Shaping a nanobody against TIS1421-transposase protein A

The target is TIS1421-transposase protein A from the Burkholderia cepacia complex, possibly one domain of it. The site spans target residues M1, Y2 and S4, the L43 to M47 stretch with nearby D51, and a mostly helical segment from Y91 to Q102. All structures and binding outcomes here are computed, not measured.

Target sequence: MYISDQVWSAITDYFDQAHARHRGRGRPRVSRRAVLSGIVSVLLEDMPWGDLPTRQFKVSGNTCWRQFREWVQTGTWSEIVDVLKAAWSQYGRIQWATLLTQAATKRIERMEARRPRQEK

Starting nanobody: EVQLVESGGGLVQPGGSLRLSCTTSTSIFSNSPLGWYRQAPGKQRELVASIFPRGQTTYADSMKGRFTISRDNARNTVFLEMNNLTTEDTAVYYCNAQVFDDSYNVHDYWGQGTQVTVSS

Computed backbone of the complex, before any changes:
Amino acid sequence: MYISDQVWSAITDYFDQAHARHRGRGRPRVSRRAVLSGIVSVLLEDMPWGDLPTRQFKVSGNTCWRQFREWVQTGTWSEIVDVLKAAWSQYGRIQWATLLTQAATKRIERMEARRPRQEK
Amino acid sequence: EVQLVESGGGLVQPGGSLRLSCTTSTSIFSNSPLGWYRQAPGKQRELVASIFPRGQTTYADSMKGRFTISRDNARNTVFLEMNNLTTEDTAVYYCNAQVFDDSYNVHDYWGQGTQVTVSS
């Protein structure tokens, strides 16, 4: 949901250009489109990760959460958001990008605030 | 087949308040981002506010703090509460639904519009 064929094409085009030299690293076990659709739906709908309907999305909320965390940690999430913003703006959906940015920031801040006691 | 029924427009003095209403089908209301747009004479239609199915909201920067979008799930109704109105808020206000097709392409549906006039 939220990730149309045209938006997904923009995402794949970006990844093909940006990562041309690193193509072929590891095979994803789950569709990257399904994971992205799950992440975006969790963020735009403000749902708990565990509430993501696995049958509808073909991916678990836990898988989406792990991938979101990895993308945030590696800087890939900010690149994805830039592509989404550009693509959504072309289809009159700039408000989705605005909300996605706000929602993701809140989740990232929560992740960083909870980090801490595991280094003893 | 998609019907969006606006009401609540009218004439109001500067500094006054109005509440717009938009009612639609249960299916549209439950599954689609909803919003309010406005168009002043000689200007392009612009976003005022959006609300997502689970209640997350976003606002155009110029409306932030004066306008509130909300939803009543029992009545399939979206509201725009407008406070501290100025003559610059004079426009036709349109309810919008952003409906996904089976390929997740998004189609805009518009109400007929309701006139808001702010004049002393």

Numbering is sequential along each chain, not an antibody scheme. Substitutions are always in the nanobody, and each round is compared with the reference, the best design so far.

Round 1 tries N31E/P53L/Q56R/T58N. N31 has no steady contact; in CDR2, P53 touches target E45, Q56 hydrogen-bonds to the target's L43 and L44 backbone, and T58 meets target Q95. Is the predicted effect on affinity enhancing, neutral or detrimental? Neutral. L53 and R56 add backbone hydrogen bonds with target E45 and L99 respectively, but the extra contacts bring no net gain.

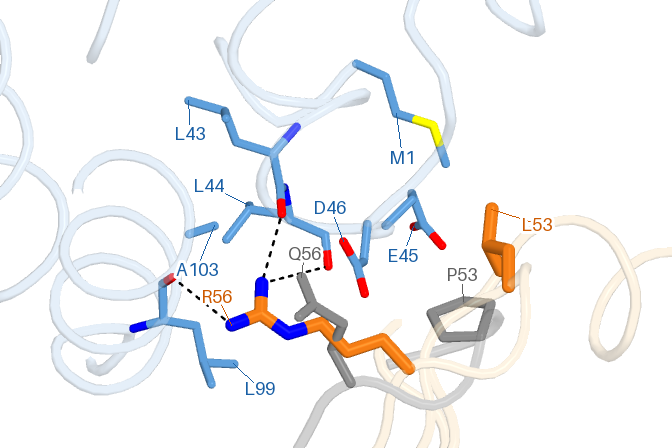
Q56R and P53L near target M1, L43 to D46 and L99, with old side chains gray, new ones orange and target residues blue. Throughout, dashed lines are the polar contacts of just the one model drawn; the discussion ignores those that don't recur across predictions.

Round 2 tries Q56N/F100E. Q56 also touches target D46 and L99, while F100 in CDR3 lies against target M1, Y2 and W96. Is the variant predicted to bind less or more avidly? More avidly, and it becomes the reference. In a shifted pose, N56 keeps the bond to target L44 and meets E45 and D46, while E100 touches only M1. Binder P33 gains target M1 and Y2, perhaps compensating for the lost ring, though neither substitution is tested alone.

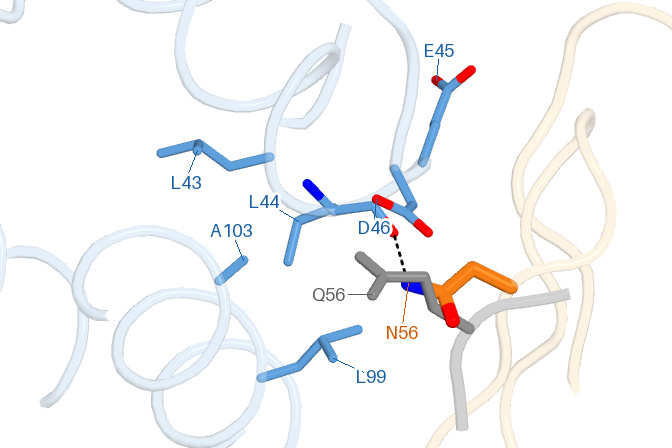
Q56N beside target L43 to D46 and L99.

Round 3 tries F52Y/V106I. F52 in CDR2 nestles among target Y2, L44, E45, W96 and L99; V106 in CDR3 touches target S4. Does the variant retain less predicted affinity? Yes, far less. No reliable pose emerges. A hydroxyl may be hard to bury in this largely hydrophobic patch.

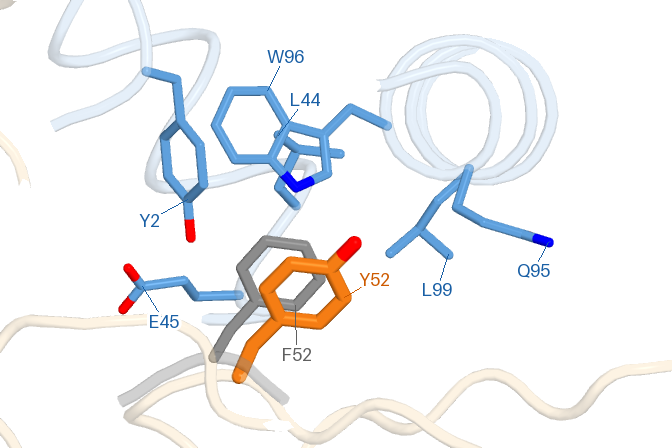
F52Y among target Y2, L44, W96 and L99.

Round 4 tries P33I/F52Y/Y59R/Y104N. Besides F52, this replaces P33 in CDR1, which rests on target M1, Y2 and W96, Y59, which grazes target Q95, and Y104, which hydrogen-bonds to target K58. How does predicted affinity respond? It falls sharply. The pose moves, and although I33 keeps its partners, Y52 loses target L44, W96 and L99, again suggesting that tyrosine fits poorly.

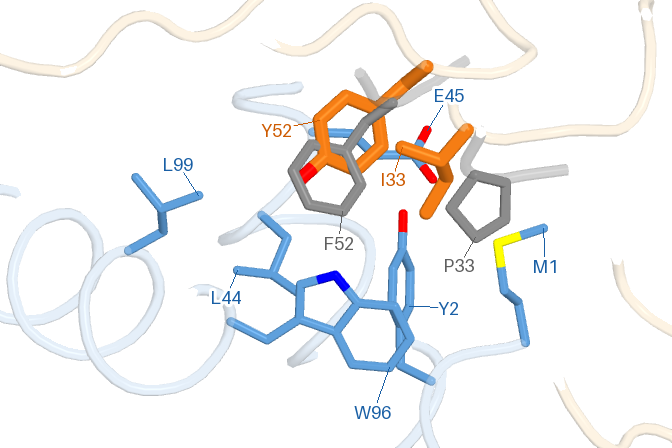
F52Y and P33I near target M1, Y2, L44 and W96.

Round 5 tries F52W/Y104E, replacing the ring in the hydrophobic patch and the partner of target K58. Is modelled binding less or more avid? Less avid. W52 keeps most neighbours and hydrogen-bonds to target Y2, but the pose shifts, binder P33 loses its contacts and E104 leaves target K58. The larger ring may pry CDR1 away.

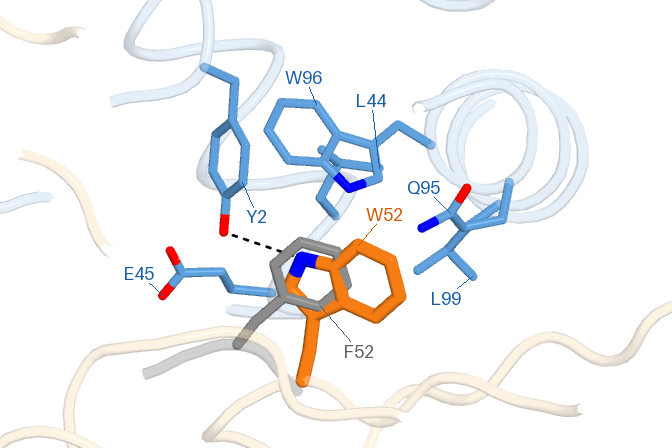
F52W among target Y2, L44, W96 and L99.

Round 6 tries R54V/N56I. R54 in CDR2 lies along target E45 and M47 and forms a salt bridge with D51; N56 bonds to the target's L44 backbone. Is less affinity predicted? Yes, much less, with no dependable pose. Neither hydrocarbon side chain can supply those polar interactions, a likely cause.

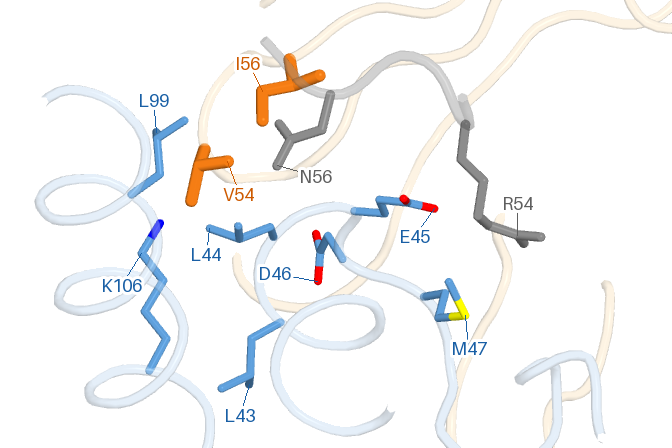
R54V and N56I beside target L43 to M47.

Round 7 tries N56S/Y104D. N56 touches target L44, E45 and D46, and Y104 meets target K58. Is the computed effect enhancing, neutral or detrimental? Strongly detrimental. The pose shifts; S56 keeps the backbone bond but loses target E45 and D46, and D104 makes only glancing contacts. Serine may be too small, though the new charge could also matter.

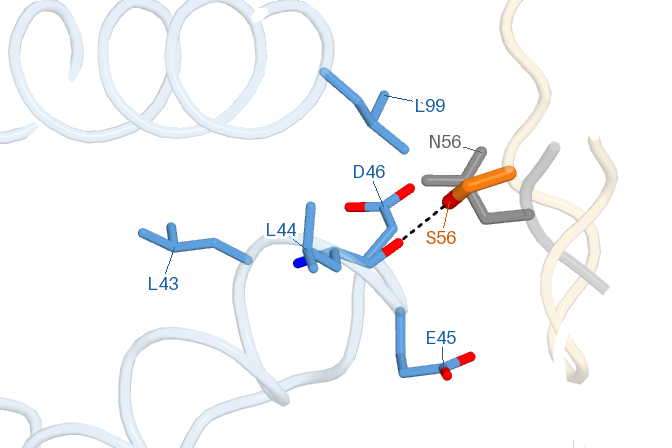
N56S beside target L44, E45 and D46.

Round 8 tries T58Y/Y104I. T58 rests on target Q95 and L99, and Y104 on target K58. Should the variant bind less or more avidly? About equally, by prediction. In a shifted pose, Y58 adds target T98 and I104 makes a backbone bond with target Q6. The bond to target K58 thus appears dispensable.

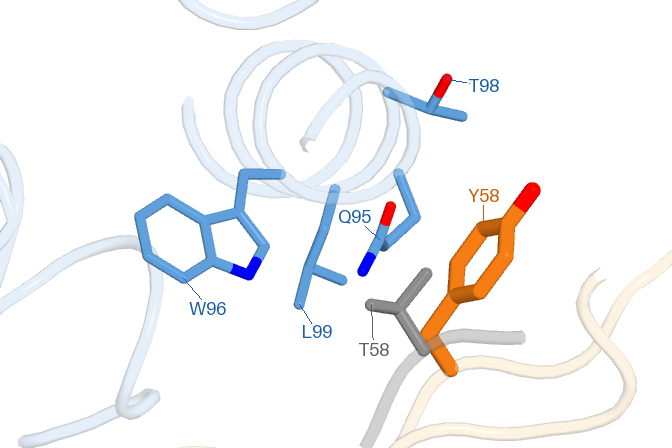
T58Y against target Q95, T98 and L99.

Round 9 tries P33R/F52S/R54L/N105S. P33 and F52 cover target Y2 and W96, R54 pairs with target D51, and N105 brushes target D5. Does the variant retain less predicted affinity? Yes, far less, and it has no trustworthy pose. Removing both the aromatic ring and the salt bridge probably leaves CDR2 little grip.

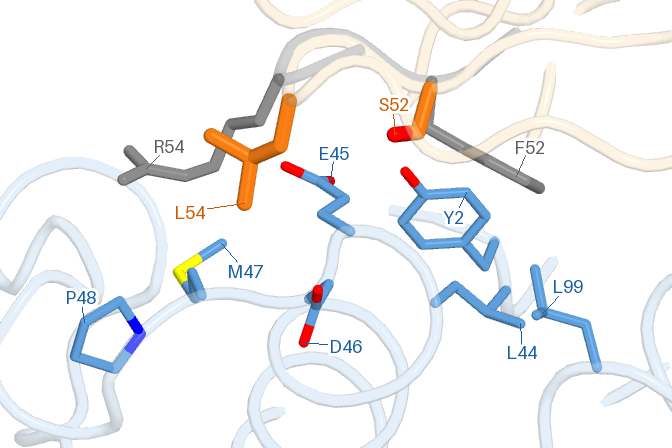
R54L and F52S, overlaid on the reference pose, near target Y2, L44 to M47 and L99.

Round 10 tries N56D/Y59T/Y104F/D108E. N56 bonds to target L44, Y59 skims target Q95, Y104 meets target K58, and D108 in CDR3 forms a salt bridge with target R93. Which way does computed affinity move? Steeply down, without a credible pose. D56 would bring negative charge beside target E45 and D46, one possible cause among four substitutions.

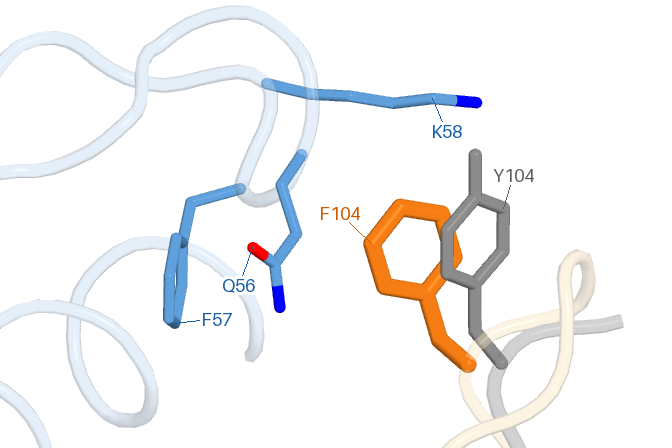
Y104F, overlaid on the reference pose, near target Q56, F57 and K58.

Round 11 tries P33T/Y104F. P33 touches target M1, Y2 and W96; Y104 both rests on and bonds to target K58. Is predicted binding less or more avid? Less avid. T33 hydrogen-bonds to target Y2 but loses M1, and F104 stays on target K58 without the bond. A polar group may suit this aromatic surface poorly.

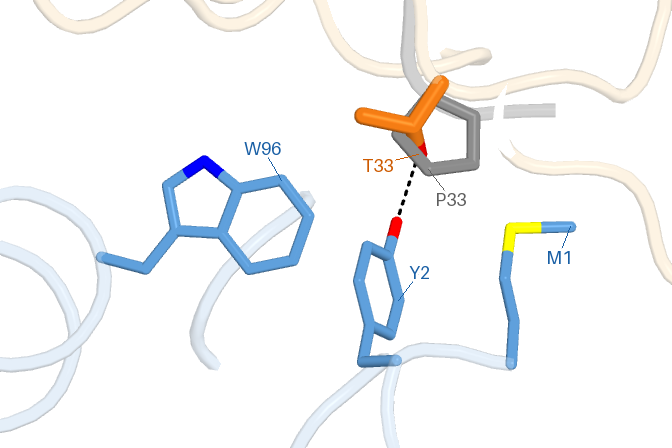
P33T beside target M1, Y2 and W96.

Round 12 tries P33V/P53L, replacing the proline on target M1, Y2 and W96 and the one on target E45. Does the variant retain less predicted affinity? No, it holds more and becomes the reference. The pose shifts, V33 rests on target Y2 and W96, and both L53 and R54 form backbone bonds with target E45. Losing P53 frees a backbone NH, which may help, although P53L was also part of neutral round 1.

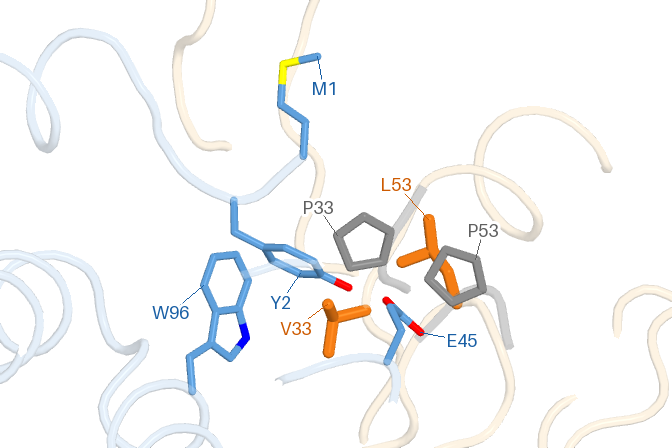
P33V and P53L near target M1, Y2, E45 and W96.

Round 13 tries V33N/F52L. Both old residues touch target Y2 and W96, and F52 also reaches L44 and L99. Is the predicted effect enhancing, neutral or detrimental? Strongly detrimental. N33 makes only faint contact, and L52 touches just target L44 and E45. Both pull back from the target's aromatic pair, which likely explains the loss.

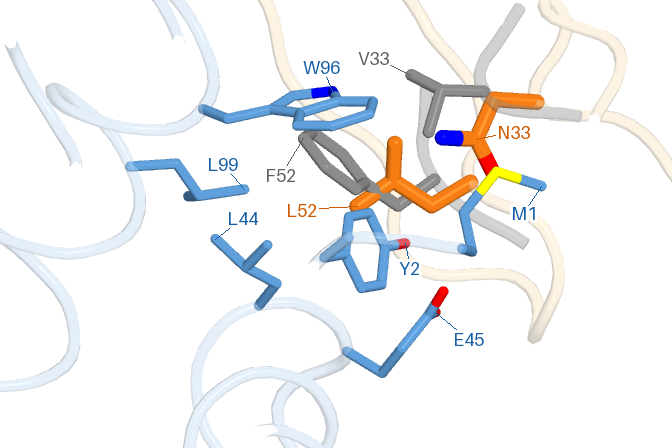
V33N and F52L near target Y2, L44, W96 and L99.

Round 14 tries I28S/T58L/Y104S/H107V. I28 has no lasting contact, T58 touches target Q95, Y104 now meets target D5, and H107 makes a backbone bond with target R93. Is modelled binding less or more avid? More avid, making this the reference. L58 extends to target T98, and binder V106 gains target M1, W96 and a backbone bond with R93. S28, S104 and V107 contribute little direct contact, so the gain may partly reflect a resettled CDR3.

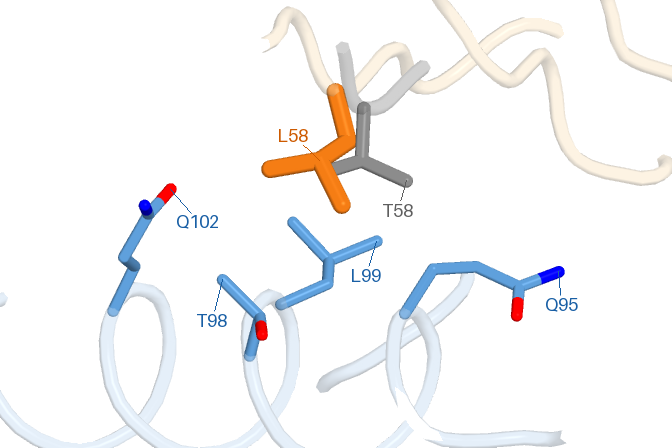
T58L against target Q95, T98 and L99.

Round 15 tries L58Y/V106R. L58 lies on target Q95 and T98, and V106 on target M1, R93 and W96. Is less affinity predicted? No, about the same. Y58 adds target L99 and R106 bonds to the target's M1 backbone, but binder Q98 loses its hydrogen bonds to target Q95 and W96. These changes may cancel.

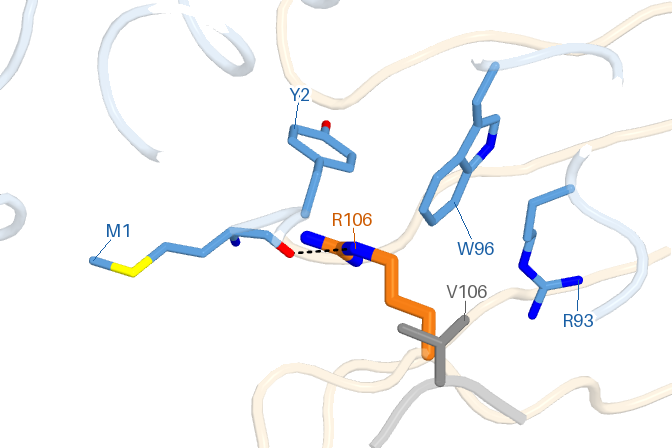
V106R near target M1, Y2, R93 and W96.

Round 16 tries N31D/N56E. N31 grazes target M1; N56 bonds to target L44 and touches E45 and D46. Is the computed effect enhancing, neutral or detrimental? Detrimental. D31 remains peripheral, while E56 loses the backbone bond and sits close to target D46, where like charges probably repel.

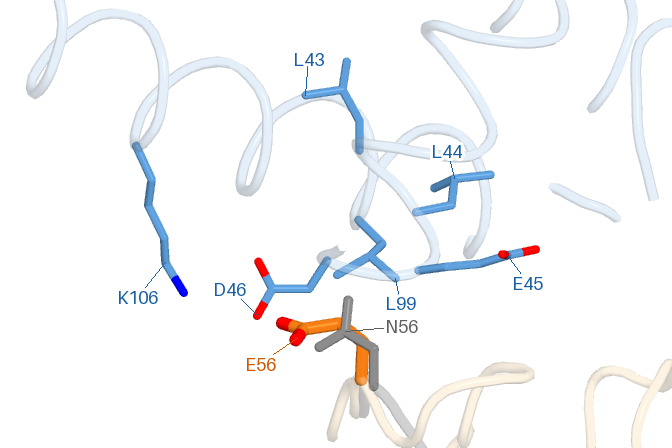
N56E beside target L44, E45 and D46.

The best design comes from round 14 and carries I28S/P33V/P53L/Q56N/T58L/F100E/Y104S/H107V. Its interface is confidently modelled, and it is predicted to bind far better than the start.

Final nanobody: EVQLVESGGGLVQPGGSLRLSCTTSTSSFSNSVLGWYRQAPGKQRELVASIFLRGNTLYADSMKGRFTISRDNARNTVFLEMNNLTTEDTAVYYCNAQVEDDSSNVVDYWGQGTQVTVSS

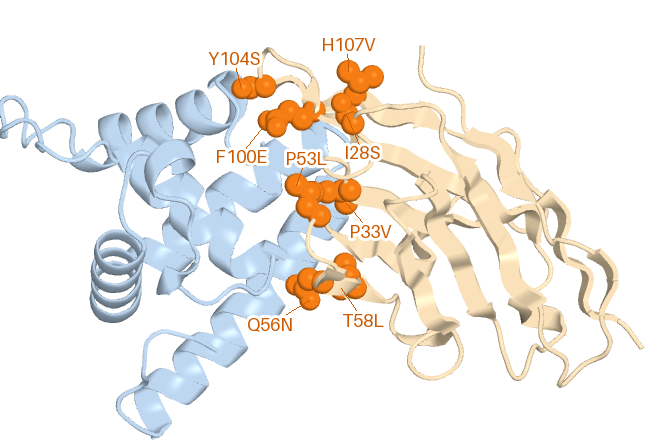
The final complex, with the target pale blue, the nanobody pale orange and side chains that differ from the start as orange spheres.

Since substitutions always come in groups, lessons about single positions remain inferences. The predictions favor F52 against target Y2, L44, W96 and L99; every variant with tyrosine, tryptophan, leucine or serine there fares worse. Beside it, they favor a compact nonpolar residue such as V33 over a polar or charged one.

Along the target's acidic stretch, they favor backbone bonds from L53 and R54 to E45, the R54 salt bridge to D51, and N56 bonding to the L44 backbone. Acidic residues at binder position 56 are best avoided, and serine and isoleucine there also appear only in losing variants.

Elsewhere, the favored design places L58 on target Q95 and T98, with tyrosine apparently tolerated. Its CDR3 offers Q98 for hydrogen bonds to target Q95 and W96, E100 for the M1 backbone, V106 for packing on M1, R93 and W96, and D108 to pair with R93. Position 104 needs no aromatic ring, and extra contacts alone do not guarantee stronger predicted binding.